The target is a DUF4365 domain-containing protein from Clostridium.

Target sequence: MATKVEDNINNNITEEHIKEGISTAYVKAIANHAGFNIEHSEYDYGFDGTFSGIKIRKYGTKKRIVSDGCKLDFQLKASINIEIDKDIVKYNLEAKNYNDLVDIDICTPRILIVYKIPKNKEEWIKVTSSGTIFNDCAWWCYLSGCEETENKERILIKIPKNQIFNQESLKELMGKVKRGELV

Starting nanobody, numbered sequentially along the chain: QVQLVESGGGLVQAGGSLRLSCAASGATDSVFGMTWFRQAPGKEREFVAAVDTLNGGTTYLPSVKGRFTISRDNAKNTVYLQMSSLKPEDTAVYYCGGGRTLPAPSLSDIDYWGQGTQVTVSS

Modelled complex:
Amino acid sequence: MATKVEDNINNNITEEHIKEGISTAYVKAIANHAGFNIEHSEYDYGFDGTFSGIKIRKYGTKKRIVSDGCKLDFQLKASINIEIDKDIVKYNLEAKNYNDLVDIDICTPRILIVYKIPKNKEEWIKVTSSGTIFNDCAWWCYLSGCEETENKERILIKIPKNQIFNQESLKELMGKVKRGELV
Amino acid sequence: QVQLVESGGGLVQAGGSLRLSCAASGATDSVFGMTWFRQAPGKEREFVAAVDTLNGGTTYLPSVKGRFTISRDNAKNTVYLQMSSLKPEDTAVYYCGGGRTLPAPSLSDIDYWGQGTQVTVSS
Repeated sequence: MATKVEDNINNNITEEHIKEGISTAYVKAIANHAGFNIEHSEYDYGFDGTFSGIKIRKYGTKKRIVSDGCKLDFQLKASINIEIDKDIVKYNLEAKNYNDLVDIDICTPRILIVYKIPKNKEEWIKVTSSGTIFNDCAWWCYLSGCEETENKERILIKIPKNQIFNQESLKELMGKVKRGELV
Repeated sequence: QVQLVESGGGLVQAGGSLRLSCAASGATDSVFGMTWFRQAPGKEREFVAAVDTLNGGTTYLPSVKGRFTISRDNAKNTVYLQMSSLKPEDTAVYYCGGGRTLPAPSLSDIDYWGQGTQVTVSS
């Protein structure tokens, strides 16, 4: 059993910050595994970060890794309050964040990523000698073109359950950005 | 599975209007995006308009924005494309597409296609 001295060292970080940190780590791992650069927003201007595409250019016998100019902005929400109802994922998003995401007067497409965190903190990350599990799952959606809400607080967002955010879906999304199919 | 049936096409003079319908039947619980594409002779199918059946968002091809309106009647599982201020370049076969993902205006996201309905705009 831990002593009382240990309580004084780690009391400053909140569960909200822990959940945010876990979901951010998941998204960064997925981006890197999918082969994309990820940039963290320094200021809160309505999105949390950006996925950036890369390509290989050849100069004679040399190769360089350069930006392909394709970018996808994202807003990330971690919550214990994500409901799965049959084939639909339901999440109550803050109205101001929703209104930022429906905006079509933008240059870079944006998605919402929601990360479902188990209610039991002991389940959030499981580490064994054979693997690491981030519970539970993340989903993505594209809300541009929806009408703004007049709700003061929150609006219910519905996401197809098959729109899991992982390395395969990110590759598909970035492919659509490159082809001009998201904007 | 899912069947999509388009209707409402026809011949119309430039400046006129038409309303296309796409009725969905079958296992429609898993169809979350409904999209109109069109194909003129000798050209590839091109995106026209899409609606997100869960959240209500709409997206339009820039050249039709302001002239075409996509809408949905949830009770009838029917999506409409109201076409106004029609131009000869709008002449095409119009196809309704349905997908199991929220609307992305990409042919690869369409799981179900209708048979198409001809729209001809004369000058």

Nothing here is measured in a lab: the structures are computed, and each effect is judged by how a structure prediction model rates the interface.

## Round 1: Glutamate at 102

What does p.Leu102Glu do in the binder's CDR3 loop? It ranks far worse than the starting design. Leu102 rests against the target's Pro160 and hydrogen bonds through its backbone to target Gln163. With glutamate, the model cannot place the binder reliably, perhaps because a negative charge is costly beside the nonpolar proline ring.

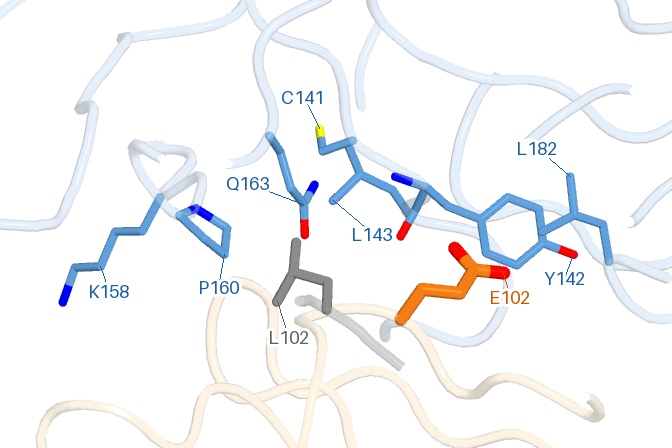
The p.Leu102Glu variant laid onto the earlier pose near target Pro160 and Gln163, with the old side chain gray, the new one orange and target residues blue. Dashes in these pictures mark polar contacts in a single prediction; a bond that most other predictions lack is treated as absent in the text.

## Round 2: Serine at 29

How does p.Asp29Ser fare in CDR1? It is predicted to diminish binding sharply. The binder's Asp29 forms a salt bridge with target Lys86, which a short, neutral serine cannot reproduce. That loss is a plausible cause, although the variant's pose is too uncertain to check.

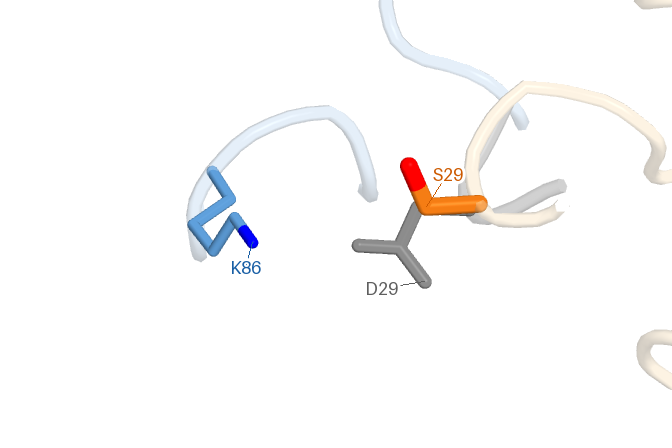
The p.Asp29Ser variant laid onto the earlier pose, beside target Lys86.

## Round 3: Arginine at 105

What happens with p.Pro105Arg in CDR3? It ranks better and becomes the current lead. The proline touches target Glu181, whereas arginine lies against target Tyr142 and hydrogen bonds to the backbone of target Ser144. A longer side chain with a polar tip may help by reaching surface that proline cannot.

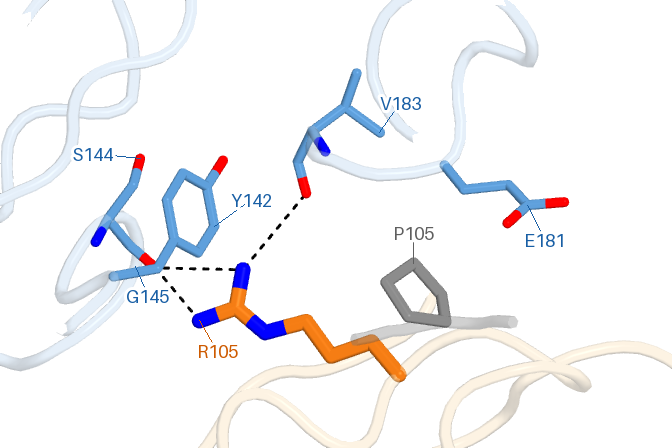
The p.Pro105Arg edit with target Tyr142, Ser144 and Glu181.

## Round 4: Tyrosine at 55, aspartate at 108

What comes of pairing p.Asn55Tyr in CDR2 with p.Ser108Asp in CDR3? Together they rank worse than the current lead. Tyr55 keeps asparagine's hydrogen bond to the backbone of target Lys158 and adds contact with target Leu143 and Cys146. Ser108 only grazes target Glu181; Asp108 forms a salt bridge with target Arg179 but brings its negative charge close to that glutamate.

Elsewhere, binder Arg100 loses its backbone hydrogen bond to target Asn162, and binder Ser106 stops pressing against Glu181. This round alone cannot separate the two edits.

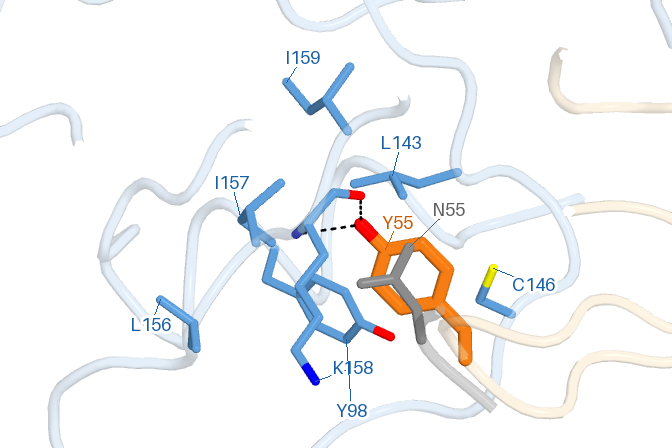
The p.Asn55Tyr edit with target Leu143, Cys146 and Lys158.

## Round 5: Tyrosine at 55 alone

And p.Asn55Tyr by itself? It also ranks worse, so the setback does not require Asp108. Tyrosine again keeps the Lys158 backbone bond and touches target Leu143 and Cys146, while binder Ser106 again loses its close fit with target Glu181. These contacts do not clearly explain the decline.

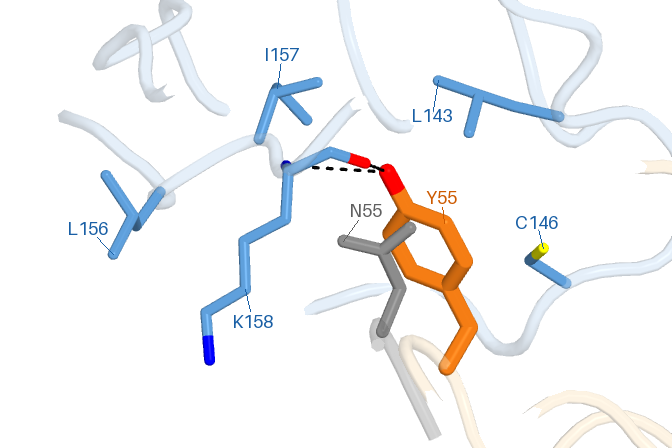
The lone p.Asn55Tyr edit among target Leu143, Cys146, Ile157 and Lys158.

## Round 6: Asparagine at 109

What is the effect of p.Asp109Asn in CDR3? Predicted binding is greatly diminished. The binder's salt bridge with target Lys176 becomes a neutral hydrogen bond. Because aspartate and asparagine are nearly the same shape, the negative charge is probably what counts here.

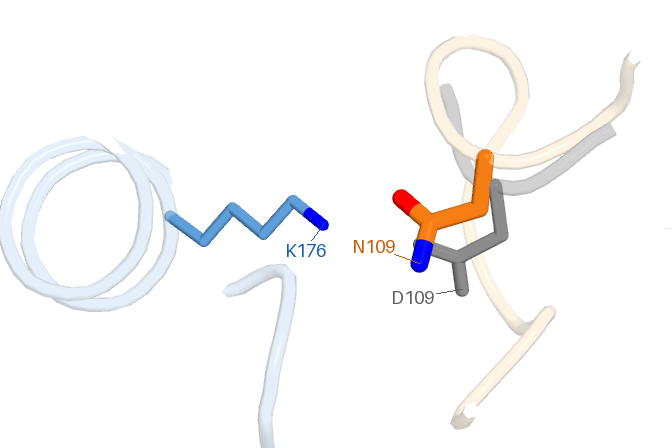
The p.Asp109Asn edit next to target Lys176.

## Round 7: Serine at 102

Where does p.Leu102Ser land? It ranks about level with the current lead, which stays in place. Serine gives up leucine's contact with target Pro160 but keeps the backbone hydrogen bond to target Gln163, and binder Leu54 picks up target Ile159. Leucine's bulk looks dispensable, which suggests that glutamate's problem in round 1 is its charge.

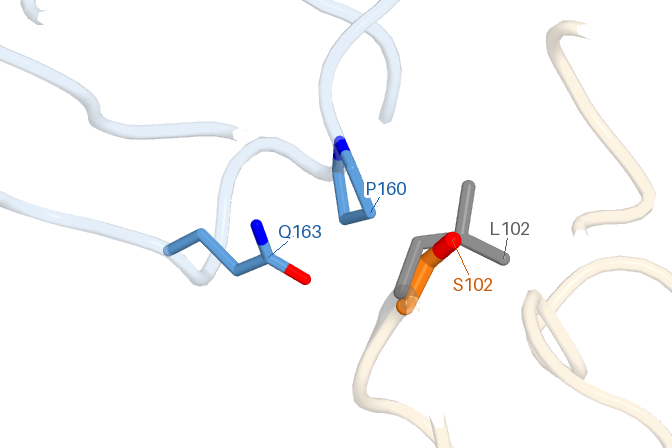
The p.Leu102Ser edit with target Pro160 and Gln163.

## Round 8: Tyrosine at 55, lysine at 57

How do p.Asn55Tyr and p.Gly57Lys work together in CDR2? The pair is predicted to boost binding, and both edits enter the current lead. Tyr55 makes the same contacts as before. Gly57 merely brushes target Cys146, while Lys57 stretches along target Gly145 and Cys146 and hydrogen bonds to the backbone of target Ser144.

The comparison with round 5 shows that lysine makes the difference, plausibly because its long stem covers the loop while its amine finds a backbone oxygen. Whether it needs Tyr55 is untested.

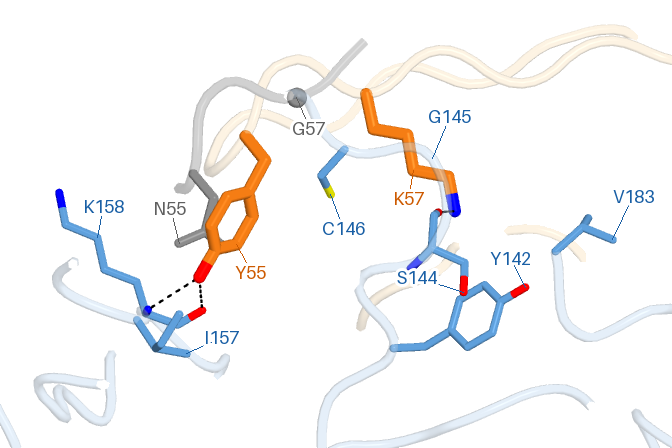
The p.Asn55Tyr and p.Gly57Lys edits near target Ser144, Gly145, Cys146 and Lys158.

## Round 9: Tyrosine at 105

Does p.Arg105Tyr change anything? The ranking hardly moves, and arginine stays. In the current lead, the binder's Arg105 now leans on target Val183. Tyrosine keeps that contact and adds a hydrogen bond to the valine's backbone, so a positive charge seems unnecessary at this position.

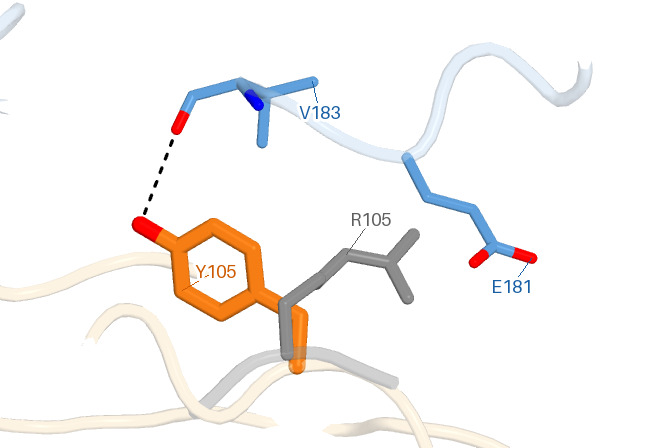
The p.Arg105Tyr edit with target Glu181 and Val183.

## Round 10: Histidine at 106

What about p.Ser106His, next along CDR3? This edit ranks worse. The binder's serine hydrogen bonds to target Glu181; histidine sits against that residue and bonds to its backbone instead. A small hydroxyl may simply suit the glutamate better than a bulky ring does.

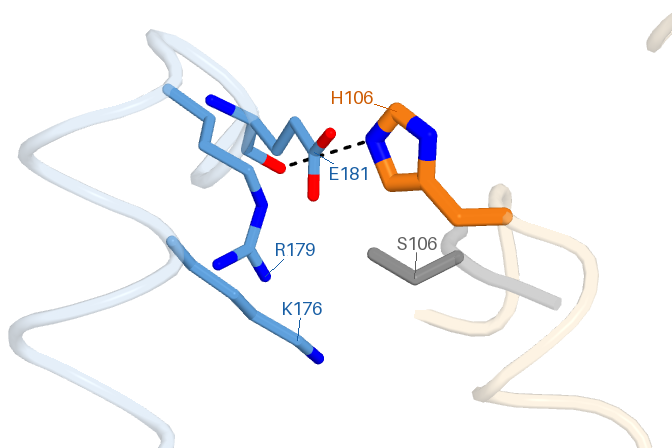
The p.Ser106His edit with target Lys176, Arg179 and Glu181.

## Round 11: Proline at 102

How does the binder respond to p.Leu102Pro? It ranks far worse. Proline still touches target Pro160, but the backbone hydrogen bond to target Gln163 disappears, and binder Pro103 loses contact with target Tyr142.

Proline has no backbone NH to donate, and it restricts the loop's shape. Since serine keeps the bond without the Pro160 contact and holds its rank, the backbone appears to matter more than the nonpolar side chain.

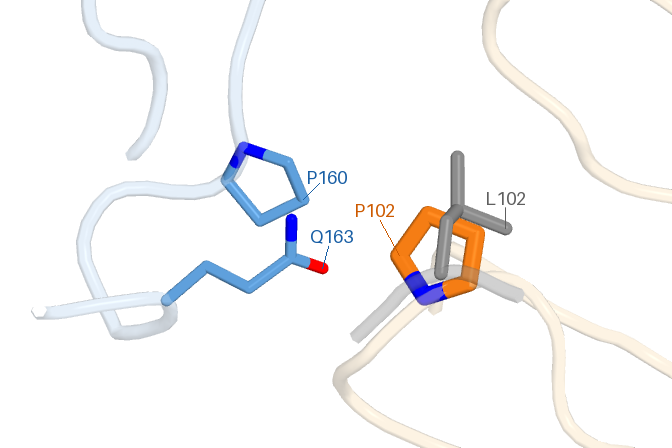
The p.Leu102Pro edit beside target Pro160 and Gln163.

## Round 12: Serine at 104

What follows from p.Ala104Ser in CDR3? It boosts predicted binding and is carried into the current lead. Alanine has no consistent contact with the target, but serine sits against target Lys176.

Other contacts shift too. Binder Arg105 now lies against target Glu181, their backbones hydrogen bonded, and binder Lys57 bonds to the backbone of target Val183, while binder Pro103 lets go of target Tyr142 and Leu182. The gain may come from this resettling as much as from the serine's own contact.

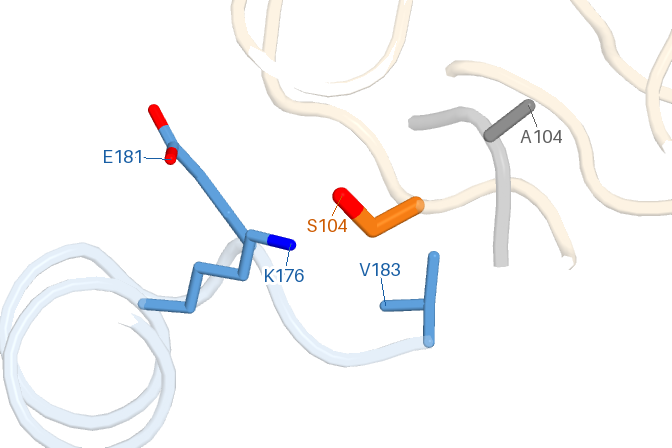
The p.Ala104Ser edit with target Lys176, Glu181 and Val183.

## Round 13: Leucine at 32

Where does p.Phe32Leu in CDR1 leave the design? It ranks worse than the current lead. The binder's phenylalanine spans target Asp87, Ile88 and Pro160, and leucine no longer reaches Asp87. Although binder Leu54 gains contact with Ile88, the broad aromatic ring seems to cover this patch more effectively.

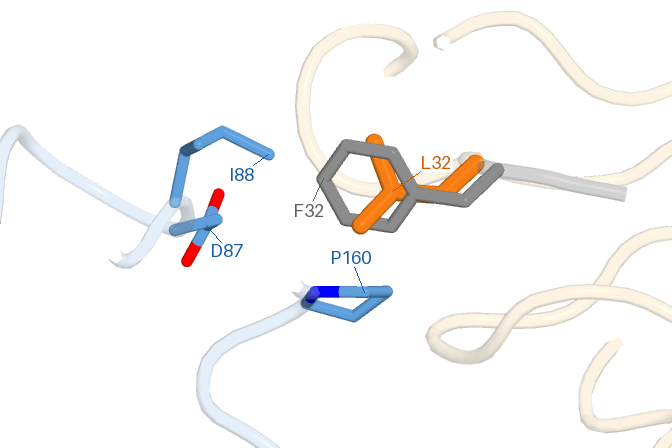
The p.Phe32Leu edit with target Asp87, Ile88 and Pro160.

## Round 14: Tyrosine at 54

What does p.Leu54Tyr bring to CDR2? It is predicted to diminish binding. Tyrosine retains leucine's contacts with target Lys158 and Pro160 and extends to target Ile88. The contacts offer no clear reason for the drop, a reminder that touching more of the target need not improve a design.

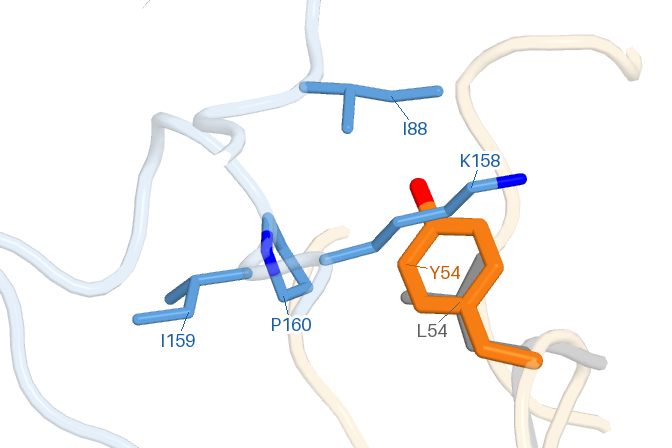
The p.Leu54Tyr edit with target Ile88, Lys158 and Pro160.

## Round 15: Lysine at 54, alanine at 55

What happens when p.Leu54Lys joins p.Tyr55Ala? The design ranks far worse, and the model finds no dependable docking arrangement. Lysine puts a positive charge where leucine meets target Lys158 and Pro160. Alanine removes the side chain that touches target Leu143 and Cys146 and bonds to the Lys158 backbone. Either edit, or both, could be responsible.

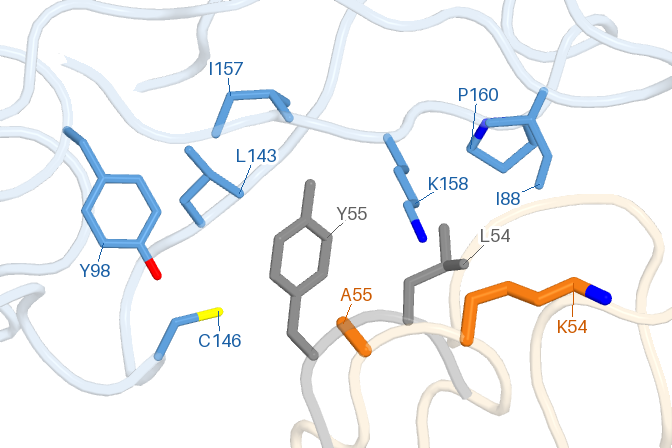
The p.Leu54Lys and p.Tyr55Ala edits near target Leu143, Cys146, Lys158 and Pro160.

## Round 16: Histidine at 105

Does p.Arg105His shift the prediction? It ranks about the same, so the current lead keeps arginine. Both residues lie against target Glu181 and Val183 and share a backbone hydrogen bond with Glu181. That bond needs no particular side chain, which may help explain this position's tolerance, though proline could not donate it.

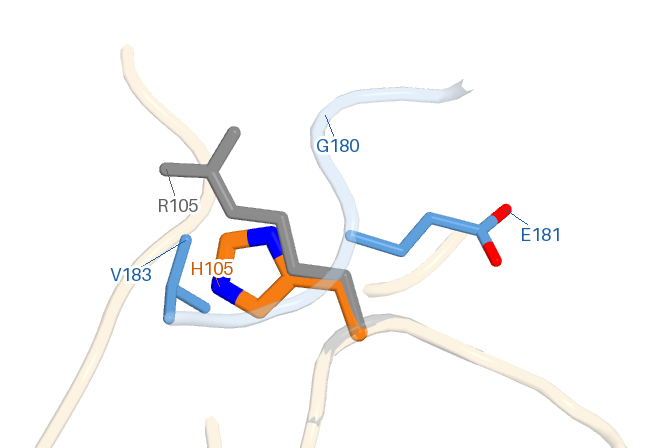
The p.Arg105His edit with target Gly180, Glu181 and Val183.

## Round 17: Methionine at 55

How does p.Tyr55Met compare with the current lead? It ranks worse. Methionine trades tyrosine's contacts with target Leu143 and Cys146 for target Tyr98 and Ile157, and loses the hydrogen bond to the Lys158 backbone. Binder Leu54 and Lys57 gain contacts, but these apparently do not compensate.

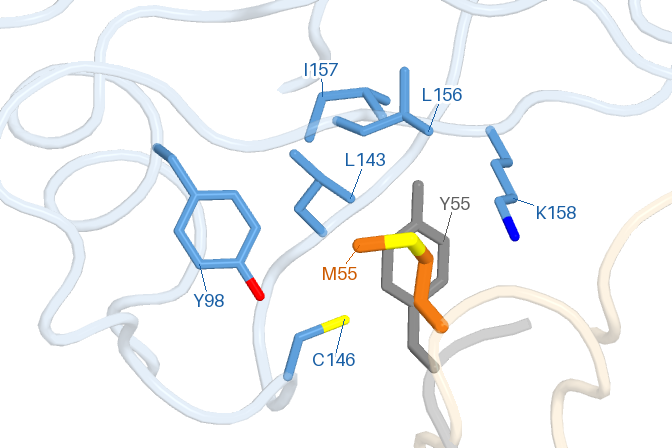
The p.Tyr55Met edit among target Tyr98, Leu143, Cys146, Ile157 and Lys158.

## Round 18: Lysine at 55

What does p.Tyr55Lys do? A steep fall in binding is predicted. Lysine still touches target Leu143 and Cys146, but it lacks tyrosine's bond to the Lys158 backbone, and binder Lys57 loses its bond to target Val183. A charge in these largely nonpolar surroundings may explain why lysine fares worse than methionine.

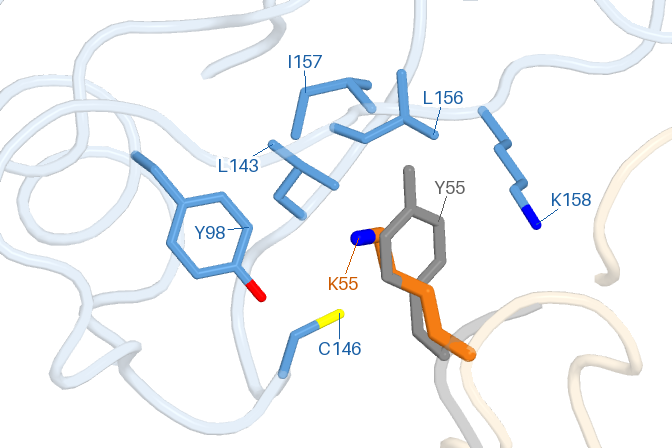
The p.Tyr55Lys edit with target Leu143, Cys146 and Lys158.

## What this target wants

The best design is the lead from round 12, carrying p.Asn55Tyr, p.Gly57Lys, p.Ala104Ser and p.Pro105Arg. It ranks far better than the start, and its interface is predicted with confidence.

Final sequence: QVQLVESGGGLVQAGGSLRLSCAASGATDSVFGMTWFRQAPGKEREFVAAVDTLYGKTTYLPSVKGRFTISRDNAKNTVYLQMSSLKPEDTAVYYCGGGRTLPSRSLSDIDYWGQGTQVTVSS

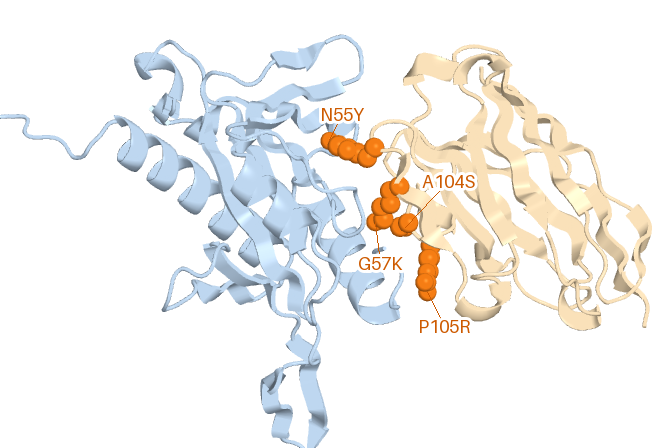
The final complex, with the target pale blue, the binder pale orange and side chains that differ from the start shown as orange spheres.

In the binder's CDR3, the predictions favor a negative charge at 109 facing target Lys176, and small serines at 104 and 106 beside target Lys176 and Glu181. Position 102 accepts leucine or serine, both of which keep the backbone bond to target Gln163. At 105, arginine improves on proline, and tyrosine or histidine does about as well as arginine.

In CDR1 and CDR2, they favor Phe32 and Leu54 against the surface around target Pro160, and Lys57 along the target loop from Ser144 to Cys146. Position 55 does best with a neutral side chain that can hydrogen bond to the target's Lys158 backbone, although tyrosine comes out ahead of asparagine only when accompanied by Lys57. Asp29 matters in the starting design and is worth keeping, even though its salt bridge is not among the final contacts.

The predictions argue most strongly against neutralizing binder Asp109 or Asp29, putting glutamate or proline at 102, placing lysine at 55, or combining Lys54 with Ala55. They also disfavor larger rings at 54 and 106, leucine at 32 and methionine at 55.